# A minibinder for the ribonuclease P protein

The target is the protein component of ribonuclease P, the enzyme that trims precursor tRNAs, from Bacteroidota. Its sequence, possibly a single domain, is: MKPFGFPKQEKLCSKKSIETIFSTGINQFCYPYKVLYLPSAIIDEFPFAQVMFVVPKRKFKRAVDRNRIKRKMREAYRLNKHVLKEWCVKNNTHIKLVVMYVASSQEDFGAHQKAIQCIFSSIEKDLTHEVHP

The site spans a largely hydrophobic sheet, its edge strand, and neighboring helices and basic loops.

The starting binder has 74 residues: GDEELEILRRLYRILKDMLGPEQTEEGMKELVAIAYAAFAFFPGEENPDEVIEFDEDDVNMSEEEIKELLKLLQ

Computed backbone of the complex, before any changes:
């Protein structure tokens, strides 16, 4: 019996996909966000992109503060996701993103919008950028 | 297996660098929870939602399992 409940699922542990993350350095910084992302083949039952928002407890001890930040992150994504969807359709690609809030203070909605737009532009550049042989 | 654990260890290190070092046990357990959630999220077909808001309390692992995993990742 294993000492902990770590799941073993071959699809969840696609070595090639995760090794691509490690070898290509698929992460971006657009203040106040840091993001880790992975492109994959289109999945018919999922949206063209899937996003996980993270606001670590280390800088925001109260859940109400973290939830307020998460709501702004989600709203910024919702209002701007059409840009990412158009890119995904054009490039026949599905993208999973983990978007992490790394600032020590709360930012206004404008900062969240700039950041999400910056992230989308950076991802497009990385994935279509010819400097990465 | 050992292969999955090594992958999770590398993801943990990437996230640790991105989020900054955490010196407290609670902060390190949070980092493990984030790493585990990301590990399940990226390749997983088991998460059909477009948007997920991470919450350490919602991670599908017990406190004891997170503590055990923290020992293995260090």
């Amino acid at each position: 019996m294993k000492p902990f409940g770590f799941p073993k699922q071959e699809k969840l542990c696609s070595k090639k996909s995760i090794e691509t993350i490690f070898s290509t350095g698929i992460n971006q910084f657009c203040y106040p966000y840091k993001v880790l992302y992975l492109p994959s083949a289109i999945i018919d039952e999922f949206p063209f992109a899937q996003v996980m928002f993270v606001v670590p407890k280390r800088k925001f001890k109260r859940a109400v503060d973290r939830n307020r930040i998460k709501r702004k992150m989600r709203e910024a994504y919702r209002l701007n996701k059409h840009v990412l969807k158009e890119w995904c359709v054009k490039n026949n690609t599905h993208i999973k993103l983990v978007v992490m809030y790394v600032a020590s203070s709360q930012e206004d909605f404008g900062a969240h919008q700039k950041a999400i737009q910056c992230i989308f532009s950076s991802i497009e550049k990385d994935l279509t950028h010819e400097v990465h042989p | 297996g050992d292969e999955e654990l090594e992958i999770l260890r590398r993801l943990y290190r990437i996230l640790k660098d991105m989020l900054g070092p955490e010196q407290t046990e609670e902060g390190m357990k949070e980092l493990v929870a984030i790493a585990y959630a990301a590990f399940a999220f990226f390749p997983g077909e088991e998460n059909p939602d477009e948007v997920i808001e991470f919450d350490e309390d919602d991670v599908n692992m017990s406190e004891e399992e997170i503590k055990e995993l923290l020992k293995l990742l260090q």

All structures and binding effects here are computed, not measured. Swapped residues belong to the binder, and the partners they touch belong to the target. Each mutant is built on, and compared with, the best design so far.

1. In p.Tyr12Phe/p.Met18Trp, both swaps fall in helix 1, where Tyr12 has no lasting partner and Met18 touches target Asn27, Lys34, Val35 and Met100. This mutant is predicted to stick far worse than the start. Trp18 trades Asn27 for Leu36 and Val98, while binder Leu15 loses target Met100. Neither swap can be blamed alone.

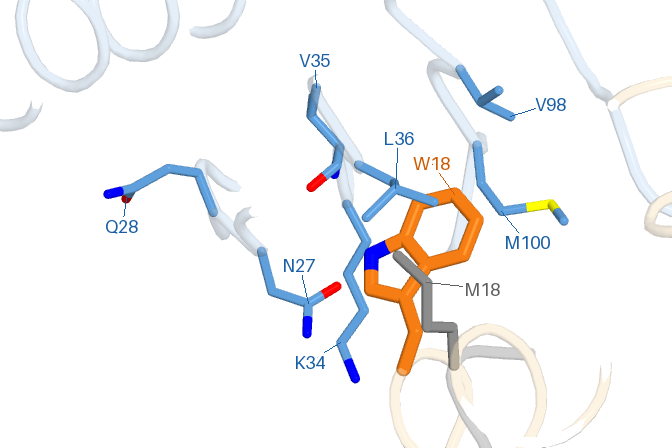
Here p.Met18Trp is shown near target Lys34, Leu36 and Met100, with the old side chain gray, the new orange and target residues blue. Dashes in these pictures mark polar contacts in a single prediction; only those that persist from model to model count as bonds in the text.

2. With p.Arg10Gln/p.Met18Trp, the same tryptophan accompanies a change to Arg10, which rests on target Phe22. We'd expect binding on par with the start. Gln10 only grazes Phe22, and Trp18 covers Lys34, Val35, Leu36 and Met100. Tryptophan seems tolerable, casting suspicion on the earlier p.Tyr12Phe.

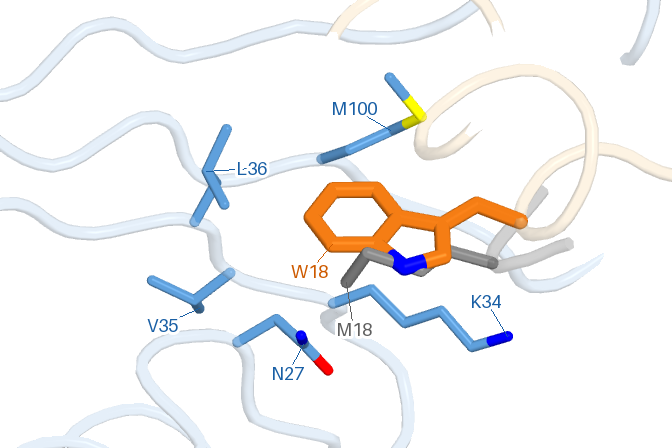
The p.Met18Trp swap beside target Lys34, Val35 and Met100.

3. In p.Glu3Thr/p.Glu30Gln, Glu3 of helix 1 brushes target Lys15, while Glu30 of helix 2 lies against Pro56 and hydrogen-bonds to the Lys57 backbone. The modelled interface is worse. Thr3 meets Lys15 and Gln30 adds backbone bonds, but contacts elsewhere disappear. Removing negative charge near lysines may be the cost.

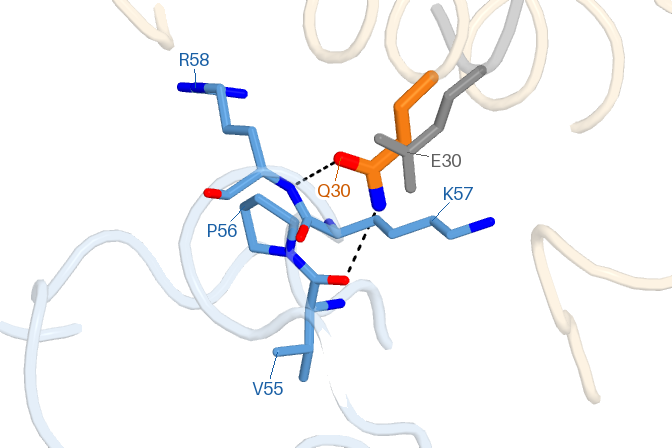
The p.Glu30Gln swap beside target Val55 through Arg58.

4. The swap p.Leu11Lys replaces a helix 1 leucine lightly touching target Phe22 and Leu36. Predicted binding strength shrinks sharply. Lys11 finds no stable partner and the binder shifts, probably because burying a charge beside this greasy patch is expensive.

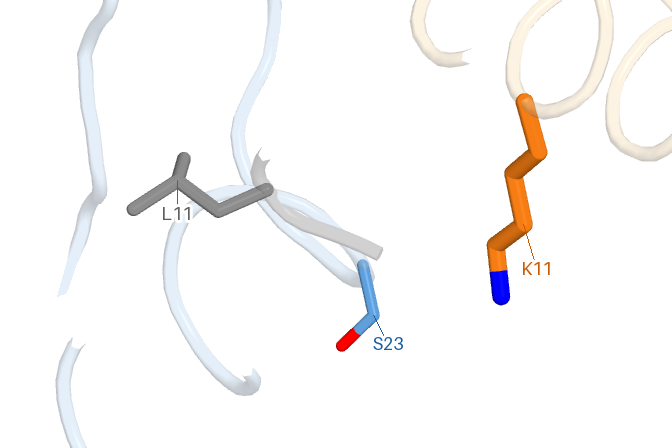
The p.Leu11Lys swap near target Ser23, with the old binder overlaid on the new pose.

5. In p.Glu22Trp/p.Phe41Tyr, loop residue Glu22 pairs with target Arg58, and Phe41 of helix 2 nestles against Gln50 to Met52 and Lys96 to Val98. The mutant is predicted to hold far less well. Trp22 is unengaged, Tyr41 keeps only Met52, and the binder moves. The pocket may reject a hydroxyl, though the lost salt bridge could contribute.

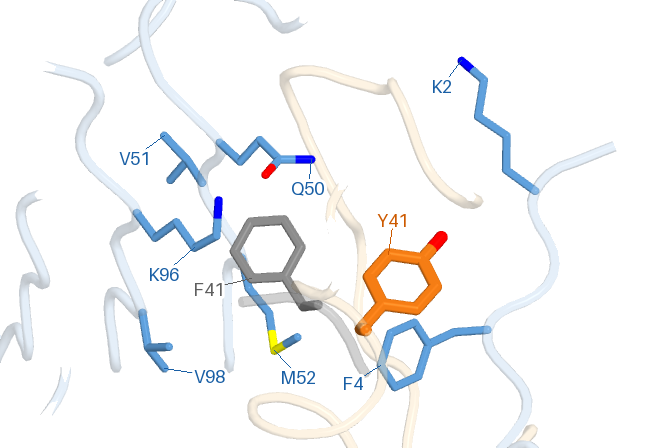
The p.Phe41Tyr swap with target Met52, Lys96 and Val98.

6. Next, p.Phe39Val alters a helix 2 ring lying on target Phe6 and Cys13. We'd expect weaker binding. Val39 retains only Phe6; a short, branched side chain presumably fills less space and suits a helix less.

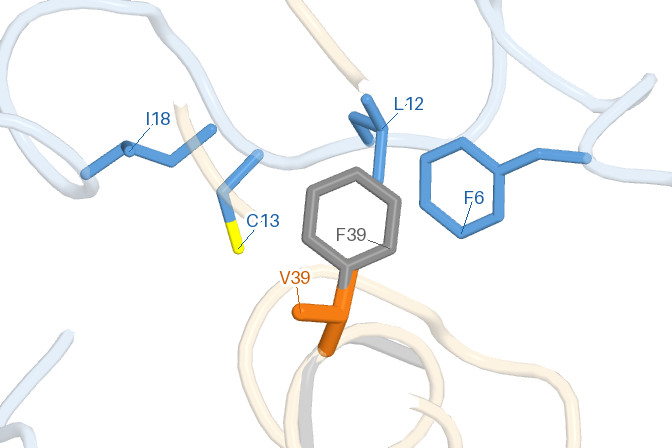
The p.Phe39Val swap near target Phe6 and Cys13.

7. In p.Leu15Phe/p.Leu72Glu, Leu15 of helix 1 touches target Met100, while Leu72 of helix 3 has no regular partner. The modelled interface is better, and both swaps carry forward. Phe15 spans Leu36, Val98 and Met100, and Glu72 stays unengaged. Fuller coverage of the hydrophobic sheet is the likely reason, although neither swap is tested alone.

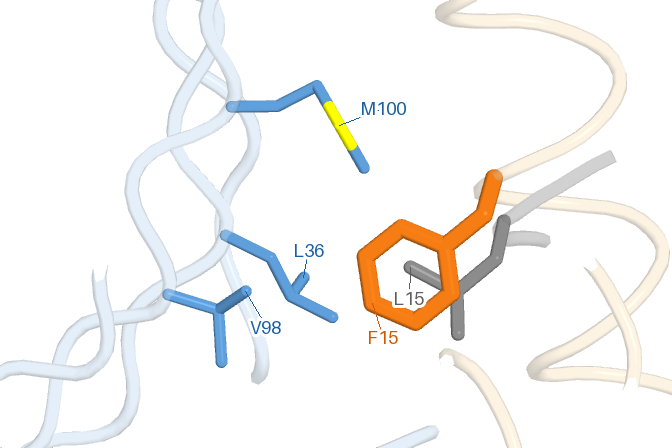
The p.Leu15Phe swap with target Leu36, Val98 and Met100.

8. The pair p.Val51Asn/p.Asp55Ala changes the binder's strand valine, seated on target Phe53, Arg74 and Tyr77, and a loop aspartate without steady partners. Predicted binding strength falls steeply. Asn51 disengages, Ala55 skims Phe53, and the binder shifts, losing neighboring hydrogen bonds. The valine probably anchors the strand.

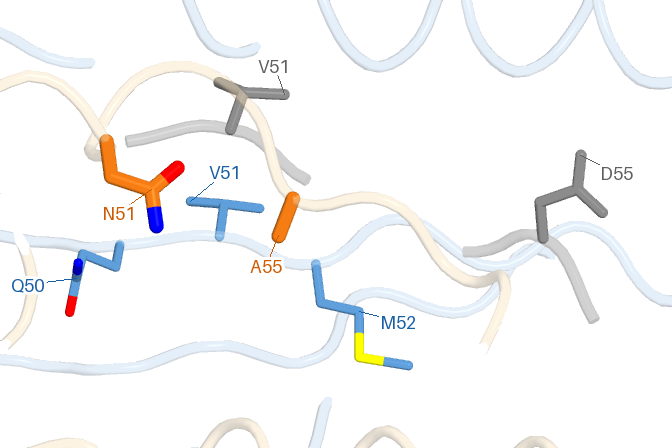
The p.Val51Asn/p.Asp55Ala swaps near target Gln50 through Met52, with the old binder overlaid on the new pose.

9. In p.Leu11Phe/p.Leu69Met, Leu11 sits on target Phe22 and Leu69 of helix 3 on Phe4. This mutant is predicted to stick worse than the best design so far. Phe11 adds Leu36, but Met69 lets go of Phe4. Either that loss or crowding at position 11 could be responsible.

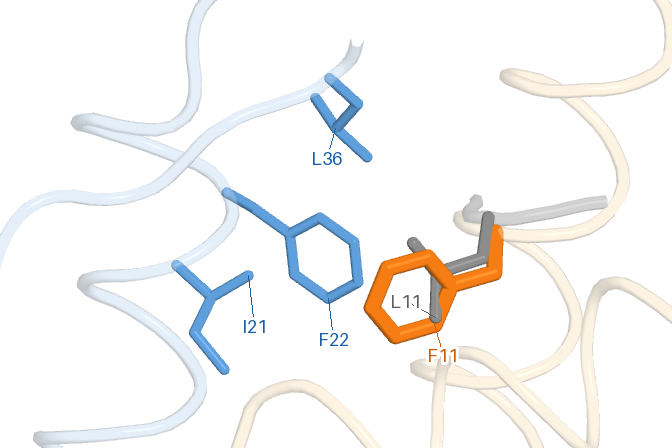
The p.Leu11Phe swap beside target Ile21, Phe22 and Leu36.

10. At the end of helix 2, p.Pro43Phe replaces a proline now touching target Ile18. We'd expect stronger binding, and the swap is kept. Phe43 settles against Leu12, Ile21 and Leu38 and makes a backbone hydrogen bond with Glu10. Unlike proline, phenylalanine offers an amide hydrogen and a broad aromatic face, which apparently outweigh lost backbone bonds to target Lys96.

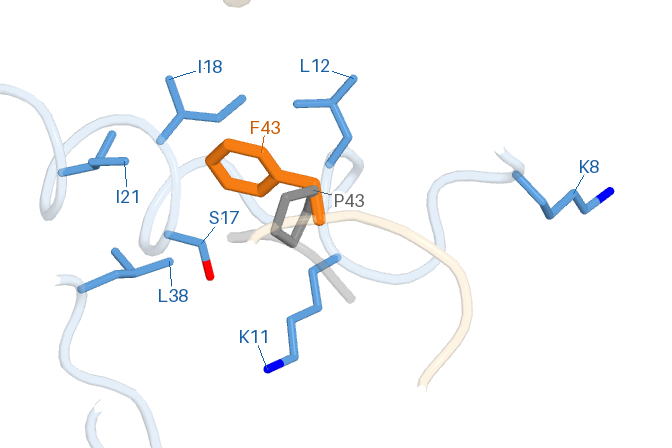
The p.Pro43Phe swap among target Leu12, Ile21 and Leu38.

11. The swap p.Glu22Pro changes the glutamate paired with target Arg58. The modelled interface is about equal, and the swap is not kept. Pro22 hardly reaches Arg58, suggesting that the salt bridge is dispensable.

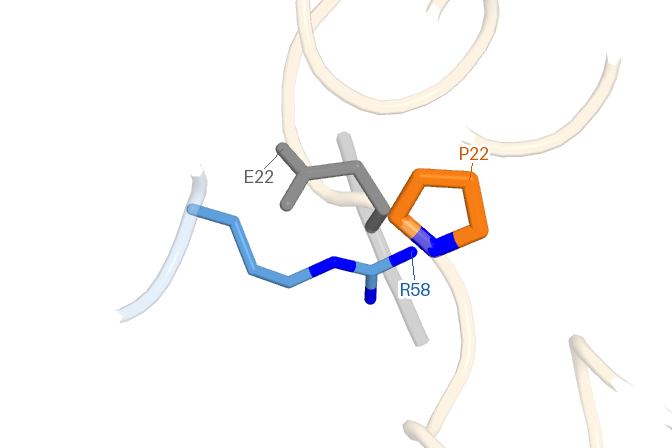
The p.Glu22Pro swap beside target Arg58.

12. In p.Met18Trp/p.Gly27Asp, Met18 lies across target Asn27, Lys34 to Leu36 and Met100, while Gly27 of helix 2 is unengaged. Predicted binding strength holds steady, and neither swap is retained. Trp18 hydrogen-bonds to Asn27 and Asp27 meets Arg58, gains perhaps offset by packing lost elsewhere.

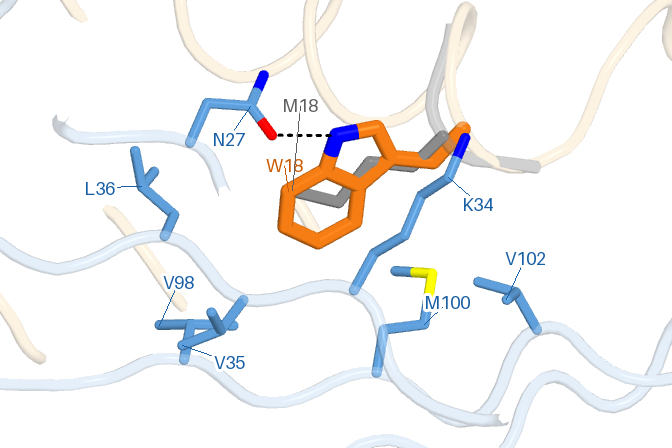
The p.Met18Trp swap with target Asn27, Lys34 and Met100.

13. Within helix 2, p.Ala38His/p.Phe41Leu changes an alanine grazing target Met52 and Val98, and the ring lodged beside them. The mutant is predicted to stick far worse. His38 reaches Leu36 and Val98, but Leu41 keeps only Met52, and the strand pairing frays. An underfilled pocket is plausible, as is crowding by histidine.

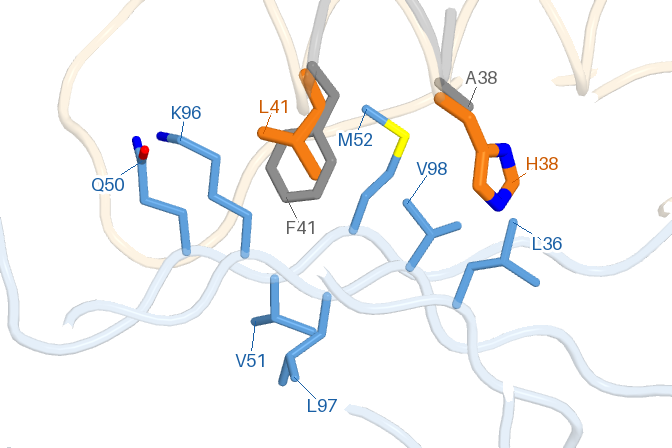
The p.Ala38His/p.Phe41Leu swaps near target Leu36, Met52 and Val98.

14. With p.Tyr36His, the old helix 2 residue leans on target Pro7 and hydrogen-bonds to the Gly5 backbone. We'd expect comparable binding, and tyrosine stays. His36 bonds to the Phe4 backbone instead, apparently a fair exchange.

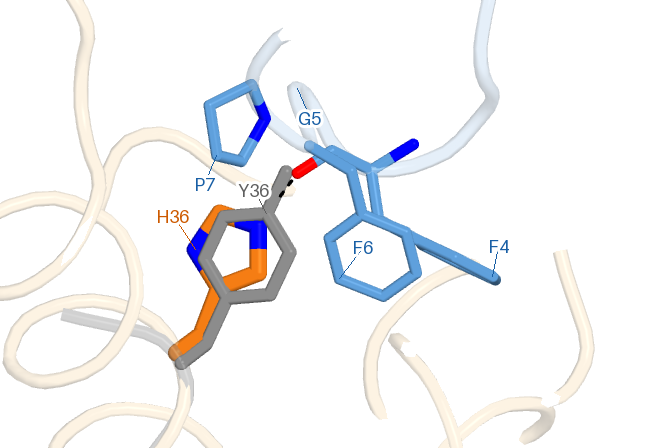
The p.Tyr36His swap beside target Phe4 through Pro7.

15. Early in helix 1, p.Asp2Glu lengthens a residue that just brushes target Lys2. The modelled interface is much the same, so aspartate remains. Glu2 has no persistent partner, consistent with a peripheral position.

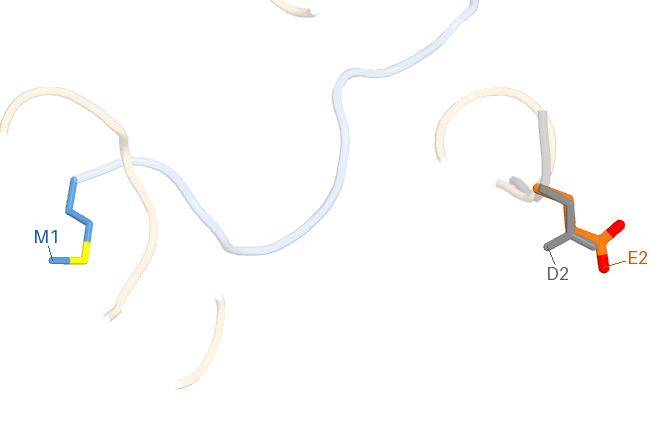
The p.Asp2Glu swap near target Met1.

16. In p.Glu22Tyr/p.Ile52Ser, Glu22 pairs with target Arg58, while strand residue Ile52 covers Met52 and makes backbone bonds to target Val51 and Phe53. Predicted binding strength drops greatly. Tyr22 still touches Arg58, but Ser52 keeps only the Val51 bond. Since proline is tolerated at 22, weakened strand pairing is the likelier cause.

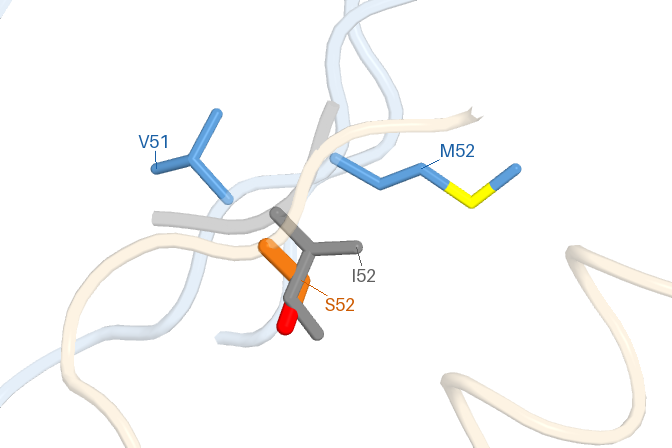
The p.Ile52Ser swap beside target Val51 and Met52.

17. The swap p.Glu46Ala trims a loop glutamate that bridges target Lys11 and Lys96, touches Phe46 and lies near Glu10. The mutant is predicted to stick about as well, and is not adopted. Ala46 gives up those contacts; relief from repulsion by Glu10 may compensate.

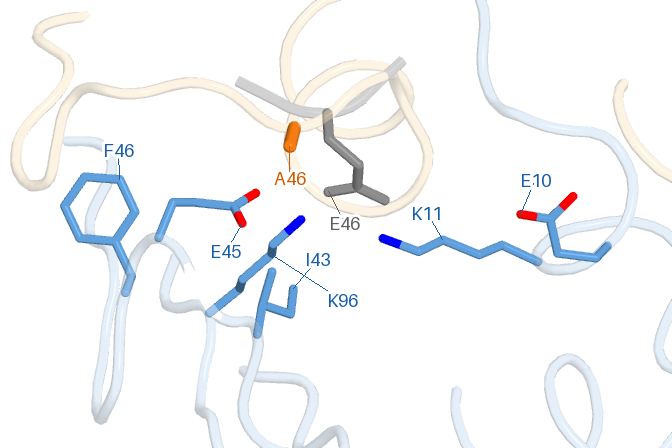
The p.Glu46Ala swap among target Glu10, Lys11, Phe46 and Lys96.

18. In helix 1, p.Leu5Ile changes a leucine skimming target Phe6. We'd expect similar binding, and leucine stays. Ile5 rests more fully on Phe6, seemingly too small a gain to matter.

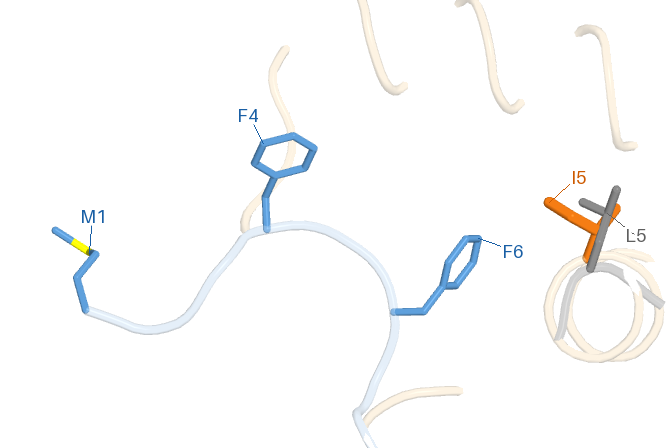
The p.Leu5Ile swap near target Phe4 and Phe6.

19. The loop swaps p.Glu45Asn/p.Asn47His replace residues making backbone hydrogen bonds with target Lys8 and Gln50, respectively. The modelled interface is about as good, and neither is kept. Both new residues make only glancing contact, so those bonds probably contribute little.

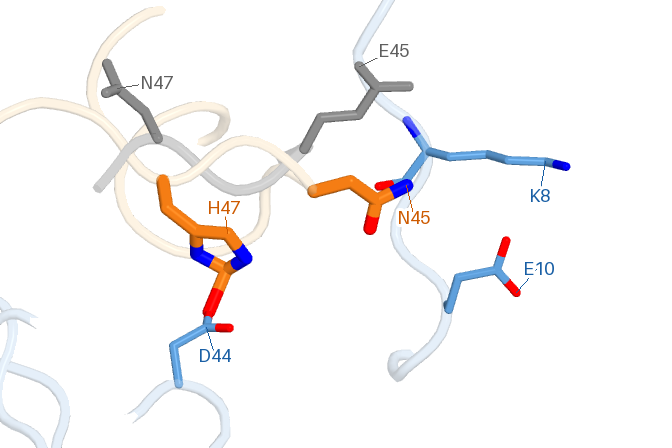
The p.Glu45Asn/p.Asn47His swaps near target Lys8, Glu10 and Asp44.

The best design overall carries p.Leu15Phe/p.Pro43Phe/p.Leu72Glu and is predicted to bind far better than the start, with a confidently modelled interface. Its sequence is: GDEELEILRRLYRIFKDMLGPEQTEEGMKELVAIAYAAFAFFFGEENPDEVIEFDEDDVNMSEEEIKELLKELQ

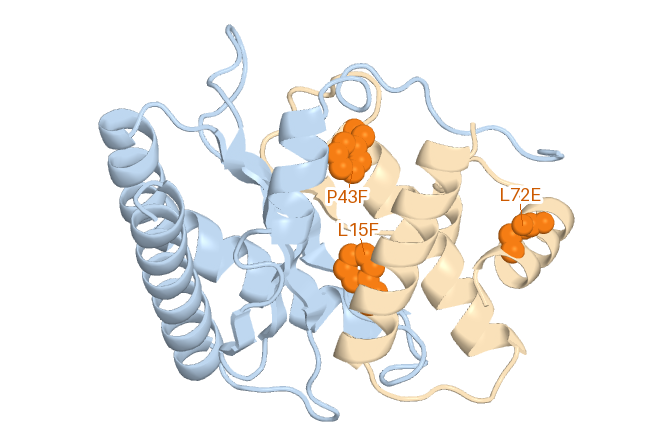
The final complex, with the target pale blue, the binder pale orange and side chains that differ from the start as orange spheres.

The predictions favor a binder that covers the target's hydrophobic surface and pairs with its edge strand. That means phenylalanine at binder position 43 and, judging from paired swaps, at 15 and 41, plus a large hydrophobic residue at 39. Branched, nonpolar Val51 and Ile52 appear to secure the binder's strand. Leucine at 11 and the acids at 3 and 30 are best retained, while positions 2, 5, 18, 22, 36 and 45 to 47 accept at least some change. The models argue against lysine at 11 and valine at 39 and, less directly, against polar residues at 51 or 52 and any disturbance of the fit around binder Phe41.